Side-chain substitutions in a nanobody against a putative Fis-like DNA-binding protein

The nanobody covers a surface formed by helices and a connecting loop on a putative Fis-like DNA-binding protein from Gammaproteobacteria. Methionine, valine and leucine side chains make a nonpolar patch there, bordered by charged and polar residues. All structures and binding effects described here are model predictions, and experiments might show otherwise.

Target sequence, possibly a single domain of the protein: MKKKRKISNLNNNSLSRAIKEETMSYINKMNGEGVDNLYSLFVNETEKTLISTVLGYHKGNVTKTASYLGINRGTLIKRIKEYDIS

Starting nanobody sequence: QVQLQESGGGLVQAGGSLRLSCAASGRTSSIYLVAWFRQTPGKEREFVAAITWTLGTTLYADSVKGRLTISRGNAKNTVSLQMNVLKPDDTAVYYCAADPSRSSSGYQYWGQGTQVTVSS

A model of the two together, with the target as the first chain:
Amino acid sequence: MKKKRKISNLNNNSLSRAIKEETMSYINKMNGEGVDNLYSLFVNETEKTLISTVLGYHKGNVTKTASYLGINRGTLIKRIKEYDIS
Amino acid sequence: QVQLQESGGGLVQAGGSLRLSCAASGRTSSIYLVAWFRQTPGKEREFVAAITWTLGTTLYADSVKGRLTISRGNAKNTVSLQMNVLKPDDTAVYYCAADPSRSSSGYQYWGQGTQVTVSS
């Protein structure tokens, strides 16, 4: 009982609300049309932003960035190249 | 702050091809998403395709997938729509639109449009 919390409270955090708002914004921008590839569009932009932010925090240090993100350094280098992060 | 100009429209026979171009000027570094829409007189604008400005991630309406290709290069301020195997139903004014931010309700910048006419 003391560890159980309402699931609705967890779903209302600021990150979840931002994701919901952005997802609906993309859907509205497609004018209600059936579209492909929304998953990749949203996830790629989110991942690029996350990596860019943490890389900037570490002043371009890839090794520290990979450690901070908890991902393989080689994977990070591949993502930086794929996303053209400078 | 962003100006968009379409080009490449015209008259083409069914089964033919056209390449539309959208040139962006002004504060182009602020652009997030670029889309093509089309409209026939008396009807609402129809989404065609979109591309993210920096990643080049593409998204297509189901009705055009496989025939139309949206593209861009990061060194250019241009978005293209390659249109293949054109049908009379593709006849419309084609508009380029840009979203410079993650606003909730629409594209803030629009071009003047370019006419595409597909004759049978």

Residues are numbered sequentially along each chain, without an antibody numbering scheme. Every mutation is in the nanobody. Each mutant is built on and compared with the working design, meaning the best design up to that point.

The first mutant carries Leu59→Asn in CDR2, where the leucine rests against target residues Met30, Val35, Asp36, Leu38 and Leu41. Compared with the starting design, it is predicted to reduce affinity, and it is set aside. No reliable bound structure emerges, but a polar amide would probably be costly to bury in this largely nonpolar patch.

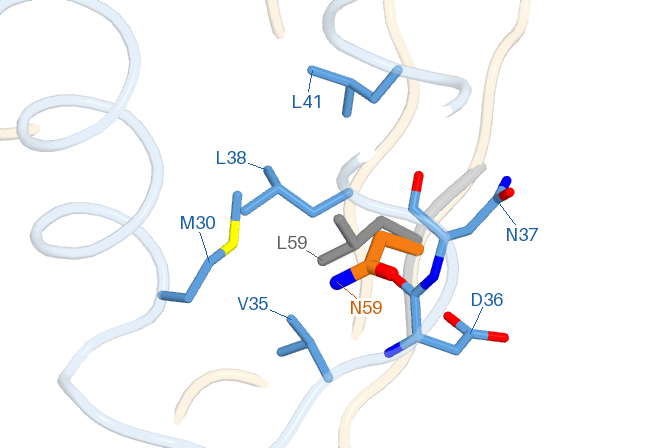
Leu59→Asn, overlaid on the earlier pose near target Met30, Val35 and Leu41, with the old side chain gray, the new one orange and target residues blue. Dashes in these pictures mark polar contacts in a single prediction; the discussion ignores those that don't recur across predictions.

The next mutant pairs Thr52→Ser with Leu59→Val. Both lie in CDR2, and the threonine shares target Leu41 with the leucine. Together they produce a predicted gain in binding, and both enter the working design. Ser52 forms a hydrogen bond with target Glu45, Val59 retains Met30, Val35 and Leu41, and nanobody Leu33 comes to rest on Leu41. A smaller nonpolar residue evidently fits at 59, although the gain cannot be assigned to either mutation alone.

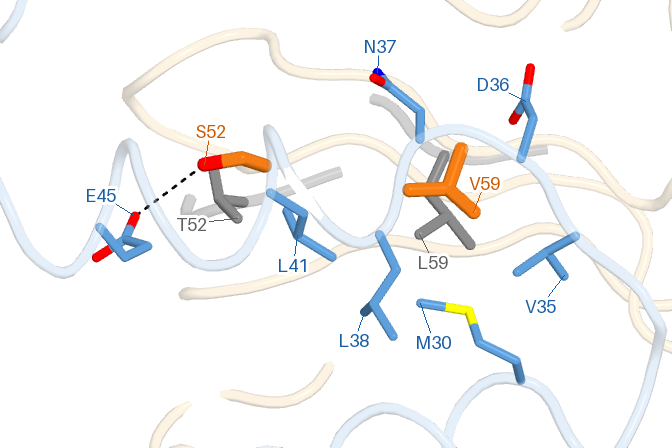
Thr52→Ser and Leu59→Val with target Met30, Val35, Leu41 and Glu45.

Ser52→Lys replaces the hydroxyl that bonds to target Glu45. Against the working design, predicted binding is weaker, so serine stays. The mutant cannot be placed on the target with confidence. Lysine complements glutamate in charge, but may be too long for this site.

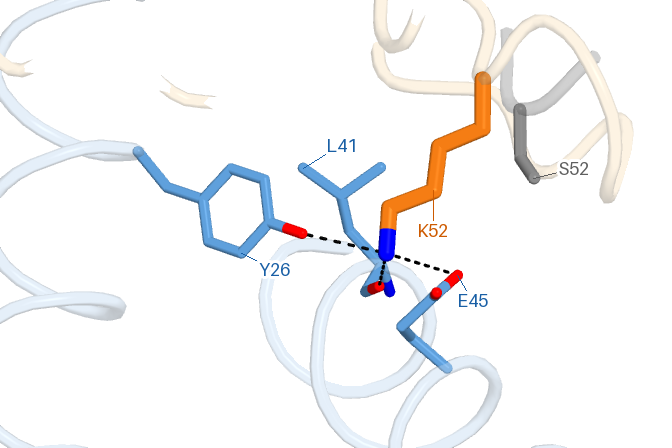
Ser52→Lys with target Tyr26, Leu41 and Glu45.

Leu55→Thr alters a CDR2 residue lying against target Asn44, Glu45, Lys48 and Tyr83. The mutation is predicted to enhance affinity and is carried forward. Thr55 keeps Asn44, Glu45 and Tyr83, while neighboring Thr54 gains a hydrogen bond to Glu45 and a backbone hydrogen bond to Lys48. Nanobody Arg102 also settles against Glu45, and Leu33 leaves target Leu41. The shorter side chain probably lets the loop approach this polar surface more closely.

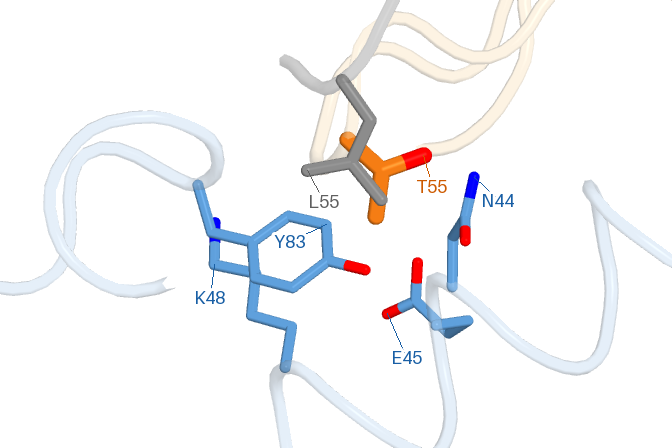
Leu55→Thr with target Asn44, Glu45, Lys48 and Tyr83.

Thr54→Lys changes the CDR2 residue now bonded to target Glu45 and Lys48. Introduced into the working design, it produces a computed loss in binding and is not kept. The backbone bond to Lys48 survives, but the bond to Glu45 disappears, as does a backbone bond from nanobody Ser101 to target Lys29. Removing the hydroxyl is a likely cause, and positive charge beside Lys48 may add to the cost.

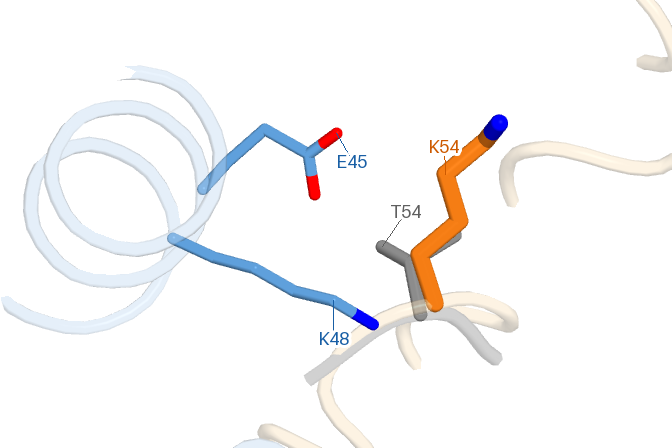
Thr54→Lys with target Glu45 and Lys48.

Tyr32→Lys removes a CDR1 ring that contacts target Tyr26 and Glu45 and hydrogen-bonds to Tyr26. Predicted binding is about equivalent to that of the working design, which remains unchanged. Lys32 only grazes target Glu22, Tyr26 and Glu45. Nanobody Arg102 loses its packing and salt bridge with Glu45, and Ser101 loses its bond to Lys29. The contacts do not explain why these losses cost so little.

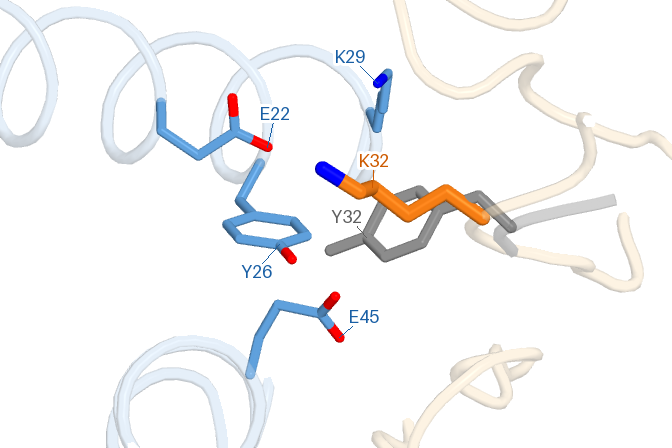
Tyr32→Lys with target Glu22, Tyr26, Lys29 and Glu45.

Ser105→Leu falls at a CDR3 position with no persistent target contact. It is predicted to preserve affinity and is not adopted. Leucine also fails to engage the target, so its added nonpolar surface presumably has nothing to bury against.

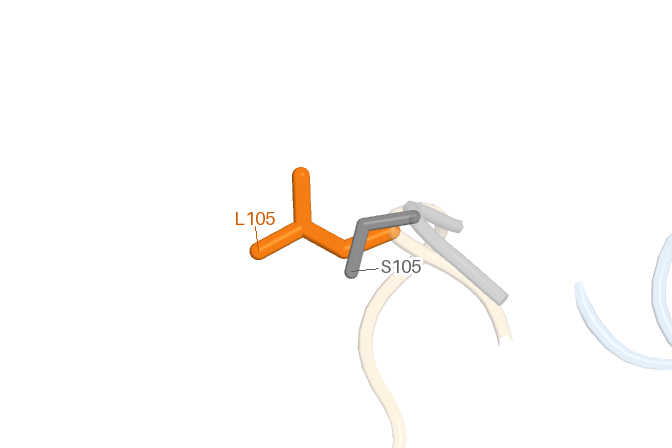
Ser105→Leu, with no target residue near enough to be drawn.

Another mutant combines Thr54→Ser in CDR2 with Pro100→Val and Arg102→Gly in CDR3. Thr54 bonds to target Glu45 and Lys48, Pro100 has no lasting contact, and Arg102 forms a salt bridge with Glu45. The combination produces a modelled gain in binding, and all three mutations join the working design. Ser54 keeps the threonine's bonds and adds a side-chain hydrogen bond to Lys48. Val100 stays clear of the target, Gly102 merely brushes target Lys29, and nanobody Ser101 loses its bond to that lysine. Better hydroxyl placement or altered CDR3 flexibility could contribute, but no mutant separates these effects.

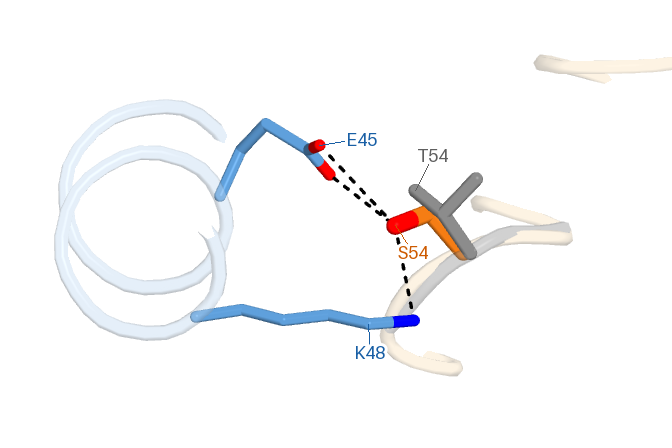
Thr54→Ser with target Glu45 and Lys48.

Tyr32→Lys and Ser105→Leu are then tested together, with the tyrosine still against target Tyr26 and Glu45 and the serine free of steady contacts. The pair is computed to be roughly equivalent to the working design and is left out. Neither new side chain holds on to the target. Nanobody Ser52 regains a hydrogen bond to Glu45 that had lapsed, while Ser54 loses its side-chain bond to Lys48, and these shifts may offset each other.

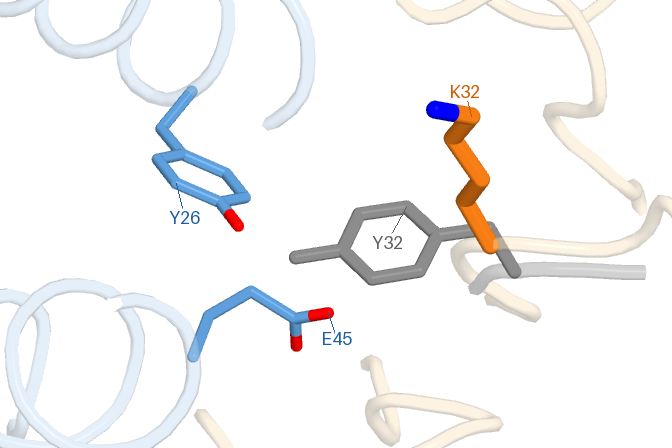
Tyr32→Lys with target Tyr26 and Glu45.

Ser52→Tyr replaces a serine that, in the current working design, only lightly touches target Leu41 and Glu45. It is predicted to reduce affinity sharply and is discarded. The model finds no convincing bound arrangement. Together with the lysine result, this suggests that position 52 has little room, even though its serine makes only slight contact.

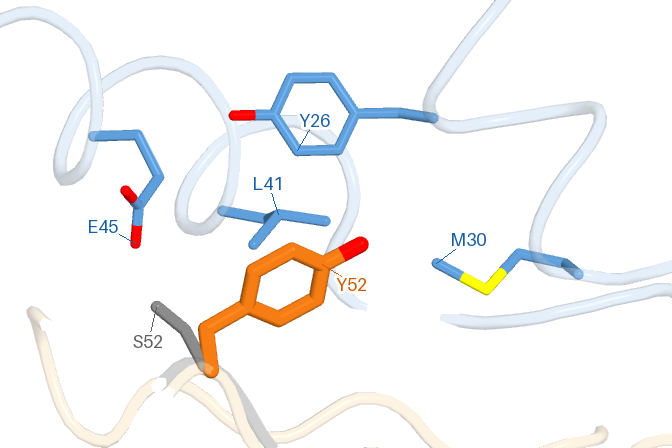
Ser52→Tyr with target Tyr26, Met30, Leu41 and Glu45.

Tyr32→Lys is next introduced alone into the current working design, again removing the ring from target Tyr26 and Glu45. It produces no net change in predicted binding, and tyrosine is retained. Lys32 finds no stable partner, while nanobody Ser52 gains its bond to Glu45 and Ser54 loses its side-chain bond to Lys48. This rearrangement therefore does not depend on Leu105.

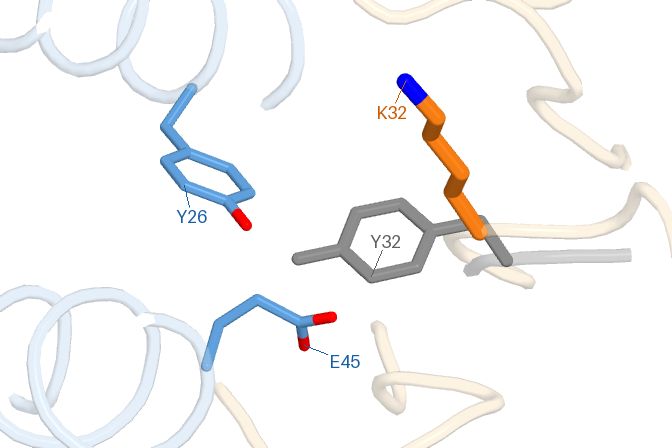
Tyr32→Lys with target Tyr26 and Glu45.

Thr55→Tyr is combined with Gly102→Glu. The threonine lies against target Asn44, Lys48 and Tyr83, and the glycine skims Lys29. Predicted binding is much weaker than for the working design, and neither mutation is kept. Tyr55 maintains the packing and hydrogen-bonds to the side chain and backbone of target Glu45, and nanobody Leu33 returns to Leu41. However, Ser54 loses its bond to Glu45 and its backbone bond to Lys48, and Glu102 makes no lasting contact. The ring may displace Ser54, although the added negative charge could also contribute.

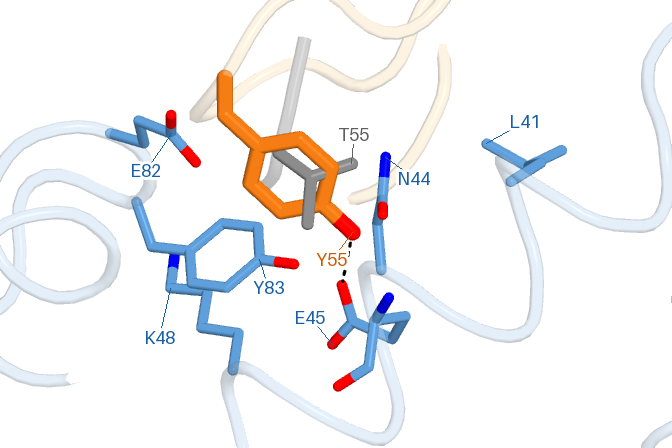
Thr55→Tyr with target Asn44, Glu45, Lys48 and Tyr83.

Leu33→Lys, Ser54→Met and Tyr107→Trp span all three CDRs. Leu33 sits in marginal contact with target Tyr26, Lys29 and Leu41, Ser54 bonds to Glu45 and Lys48, and Tyr107 lies against Lys29 and bonds to its backbone. The mutant is predicted to lower affinity greatly and is dropped. With no dependable structure, the cause is uncertain. It could involve the loss of either hydroxyl, added bulk, or positive charge near Lys29.

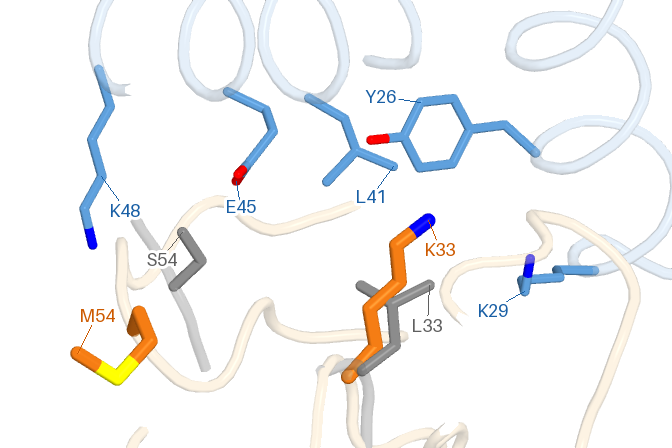
Leu33→Lys and Ser54→Met, overlaid on the earlier pose near target Tyr26, Lys29, Leu41, Glu45 and Lys48.

Leu33→Ala, Thr55→Asp and Ser103→Leu also affect each CDR. Leu33 sits loosely by target Tyr26, Lys29 and Leu41, Thr55 contacts Asn44, Lys48 and Tyr83, and the Ser103 backbone bonds to Lys29. Introduced into the working design, they produce a large predicted loss in binding and are not retained. Again, no trustworthy complex results. Aspartate might be repelled by target Glu45, but a cavity at 33 or a distorted CDR3 is also plausible.

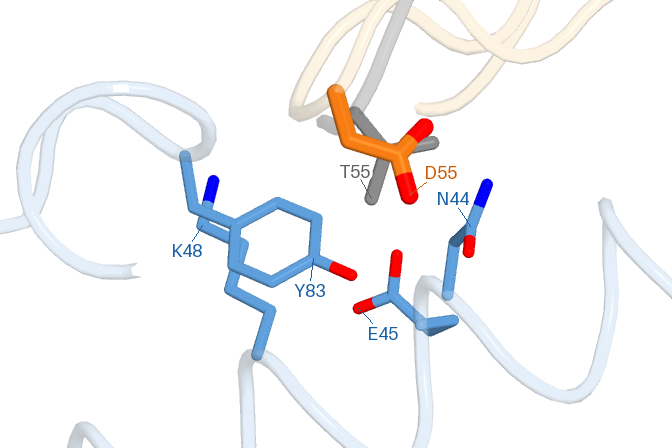
Thr55→Asp, overlaid on the earlier pose near target Asn44, Glu45, Lys48 and Tyr83.

Tyr32→Lys is paired with Gln108→Asp, changing the ring on target Tyr26 and Glu45 and a CDR3 glutamine with no regular contact. Modelled binding is about equivalent, so the working design stands. Lys32 barely reaches target Glu22, and Asp108 remains unengaged. Nanobody Ser52 and Ser54 show the same exchange of bonds as with Tyr32→Lys alone, suggesting that the aspartate has little influence.

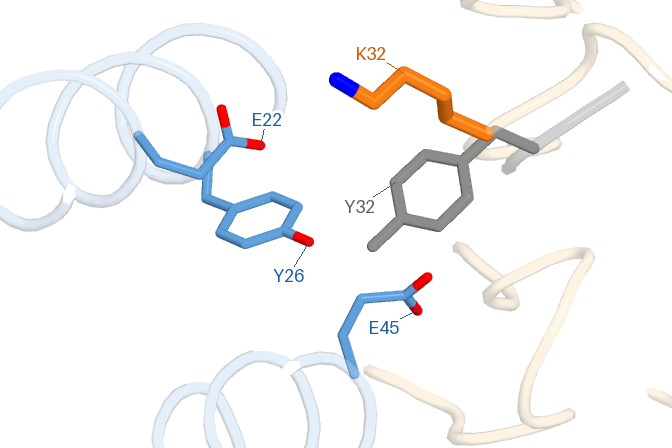
Tyr32→Lys with target Glu22, Tyr26 and Glu45.

Gly102→Ser adds a small side chain where CDR3 passes lightly over target Lys29. It is predicted to preserve affinity, and glycine stays. Ser102 forms no steady contact, which probably explains the neutral result.

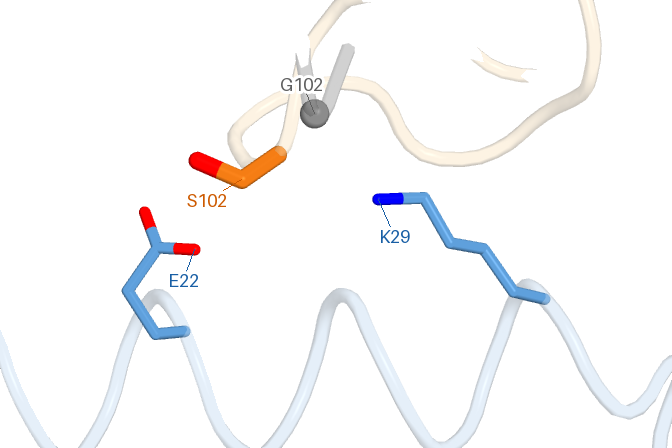
Gly102→Ser with target Glu22 and Lys29.

The best design overall carries Thr52→Ser, Thr54→Ser, Leu55→Thr, Leu59→Val, Pro100→Val and Arg102→Gly. It is predicted to bind far better than the starting nanobody, although confidence in its modelled interface is only moderate.

Final nanobody sequence: QVQLQESGGGLVQAGGSLRLSCAASGRTSSIYLVAWFRQTPGKEREFVAAISWSTGTTVYADSVKGRLTISRGNAKNTVSLQMNVLKPDDTAVYYCAADVSGSSSGYQYWGQGTQVTVSS

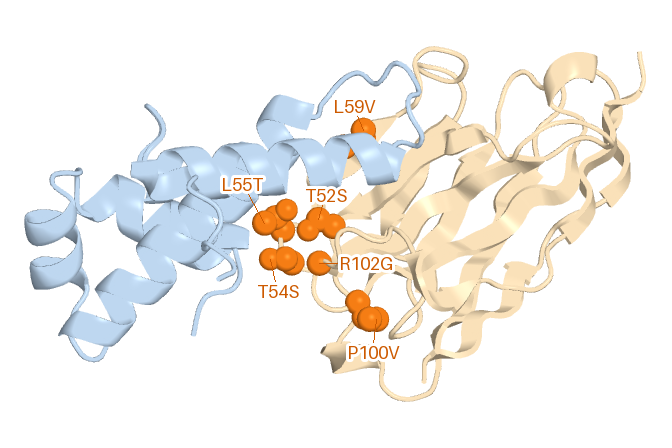
The whole final complex, with the target pale blue, the nanobody pale orange and side chains that differ from the start as orange spheres.

The predictions favor nonpolar cover for target Met30, Val35 and Leu41, supplied by nanobody Val59 with help from Phe47 and Thr57. Around target Asn44, Glu45 and Lys48, they favor small hydroxyl-bearing residues: serine at 52, serine at 54 to bridge Glu45 and Lys48, and threonine at 55.

Other contacts persist from start to finish, though their individual importance is untested. The target loop from Asn31 to Asn37 hydrogen-bonds with the backbone of nanobody Arg45, Thr58, Tyr60 and Asp62, and target Asp36 forms a salt bridge with Lys65. Target Lys29 is held by a salt bridge from Asp99, the Ser103 backbone and the ring and hydroxyl of Tyr107. Nanobody Glu46 remains near the like-charged target Glu33.

The predictions disfavor asparagine at 59, long or bulky residues at 52, and lysine at 54, despite the nearby glutamate. Tyrosine or aspartate at 55 and replacements at 33 warrant caution, although they appear only in combinations. Lysine at 32, serine at 102, leucine at 105 and aspartate at 108 appear tolerated but offer no predicted advantage.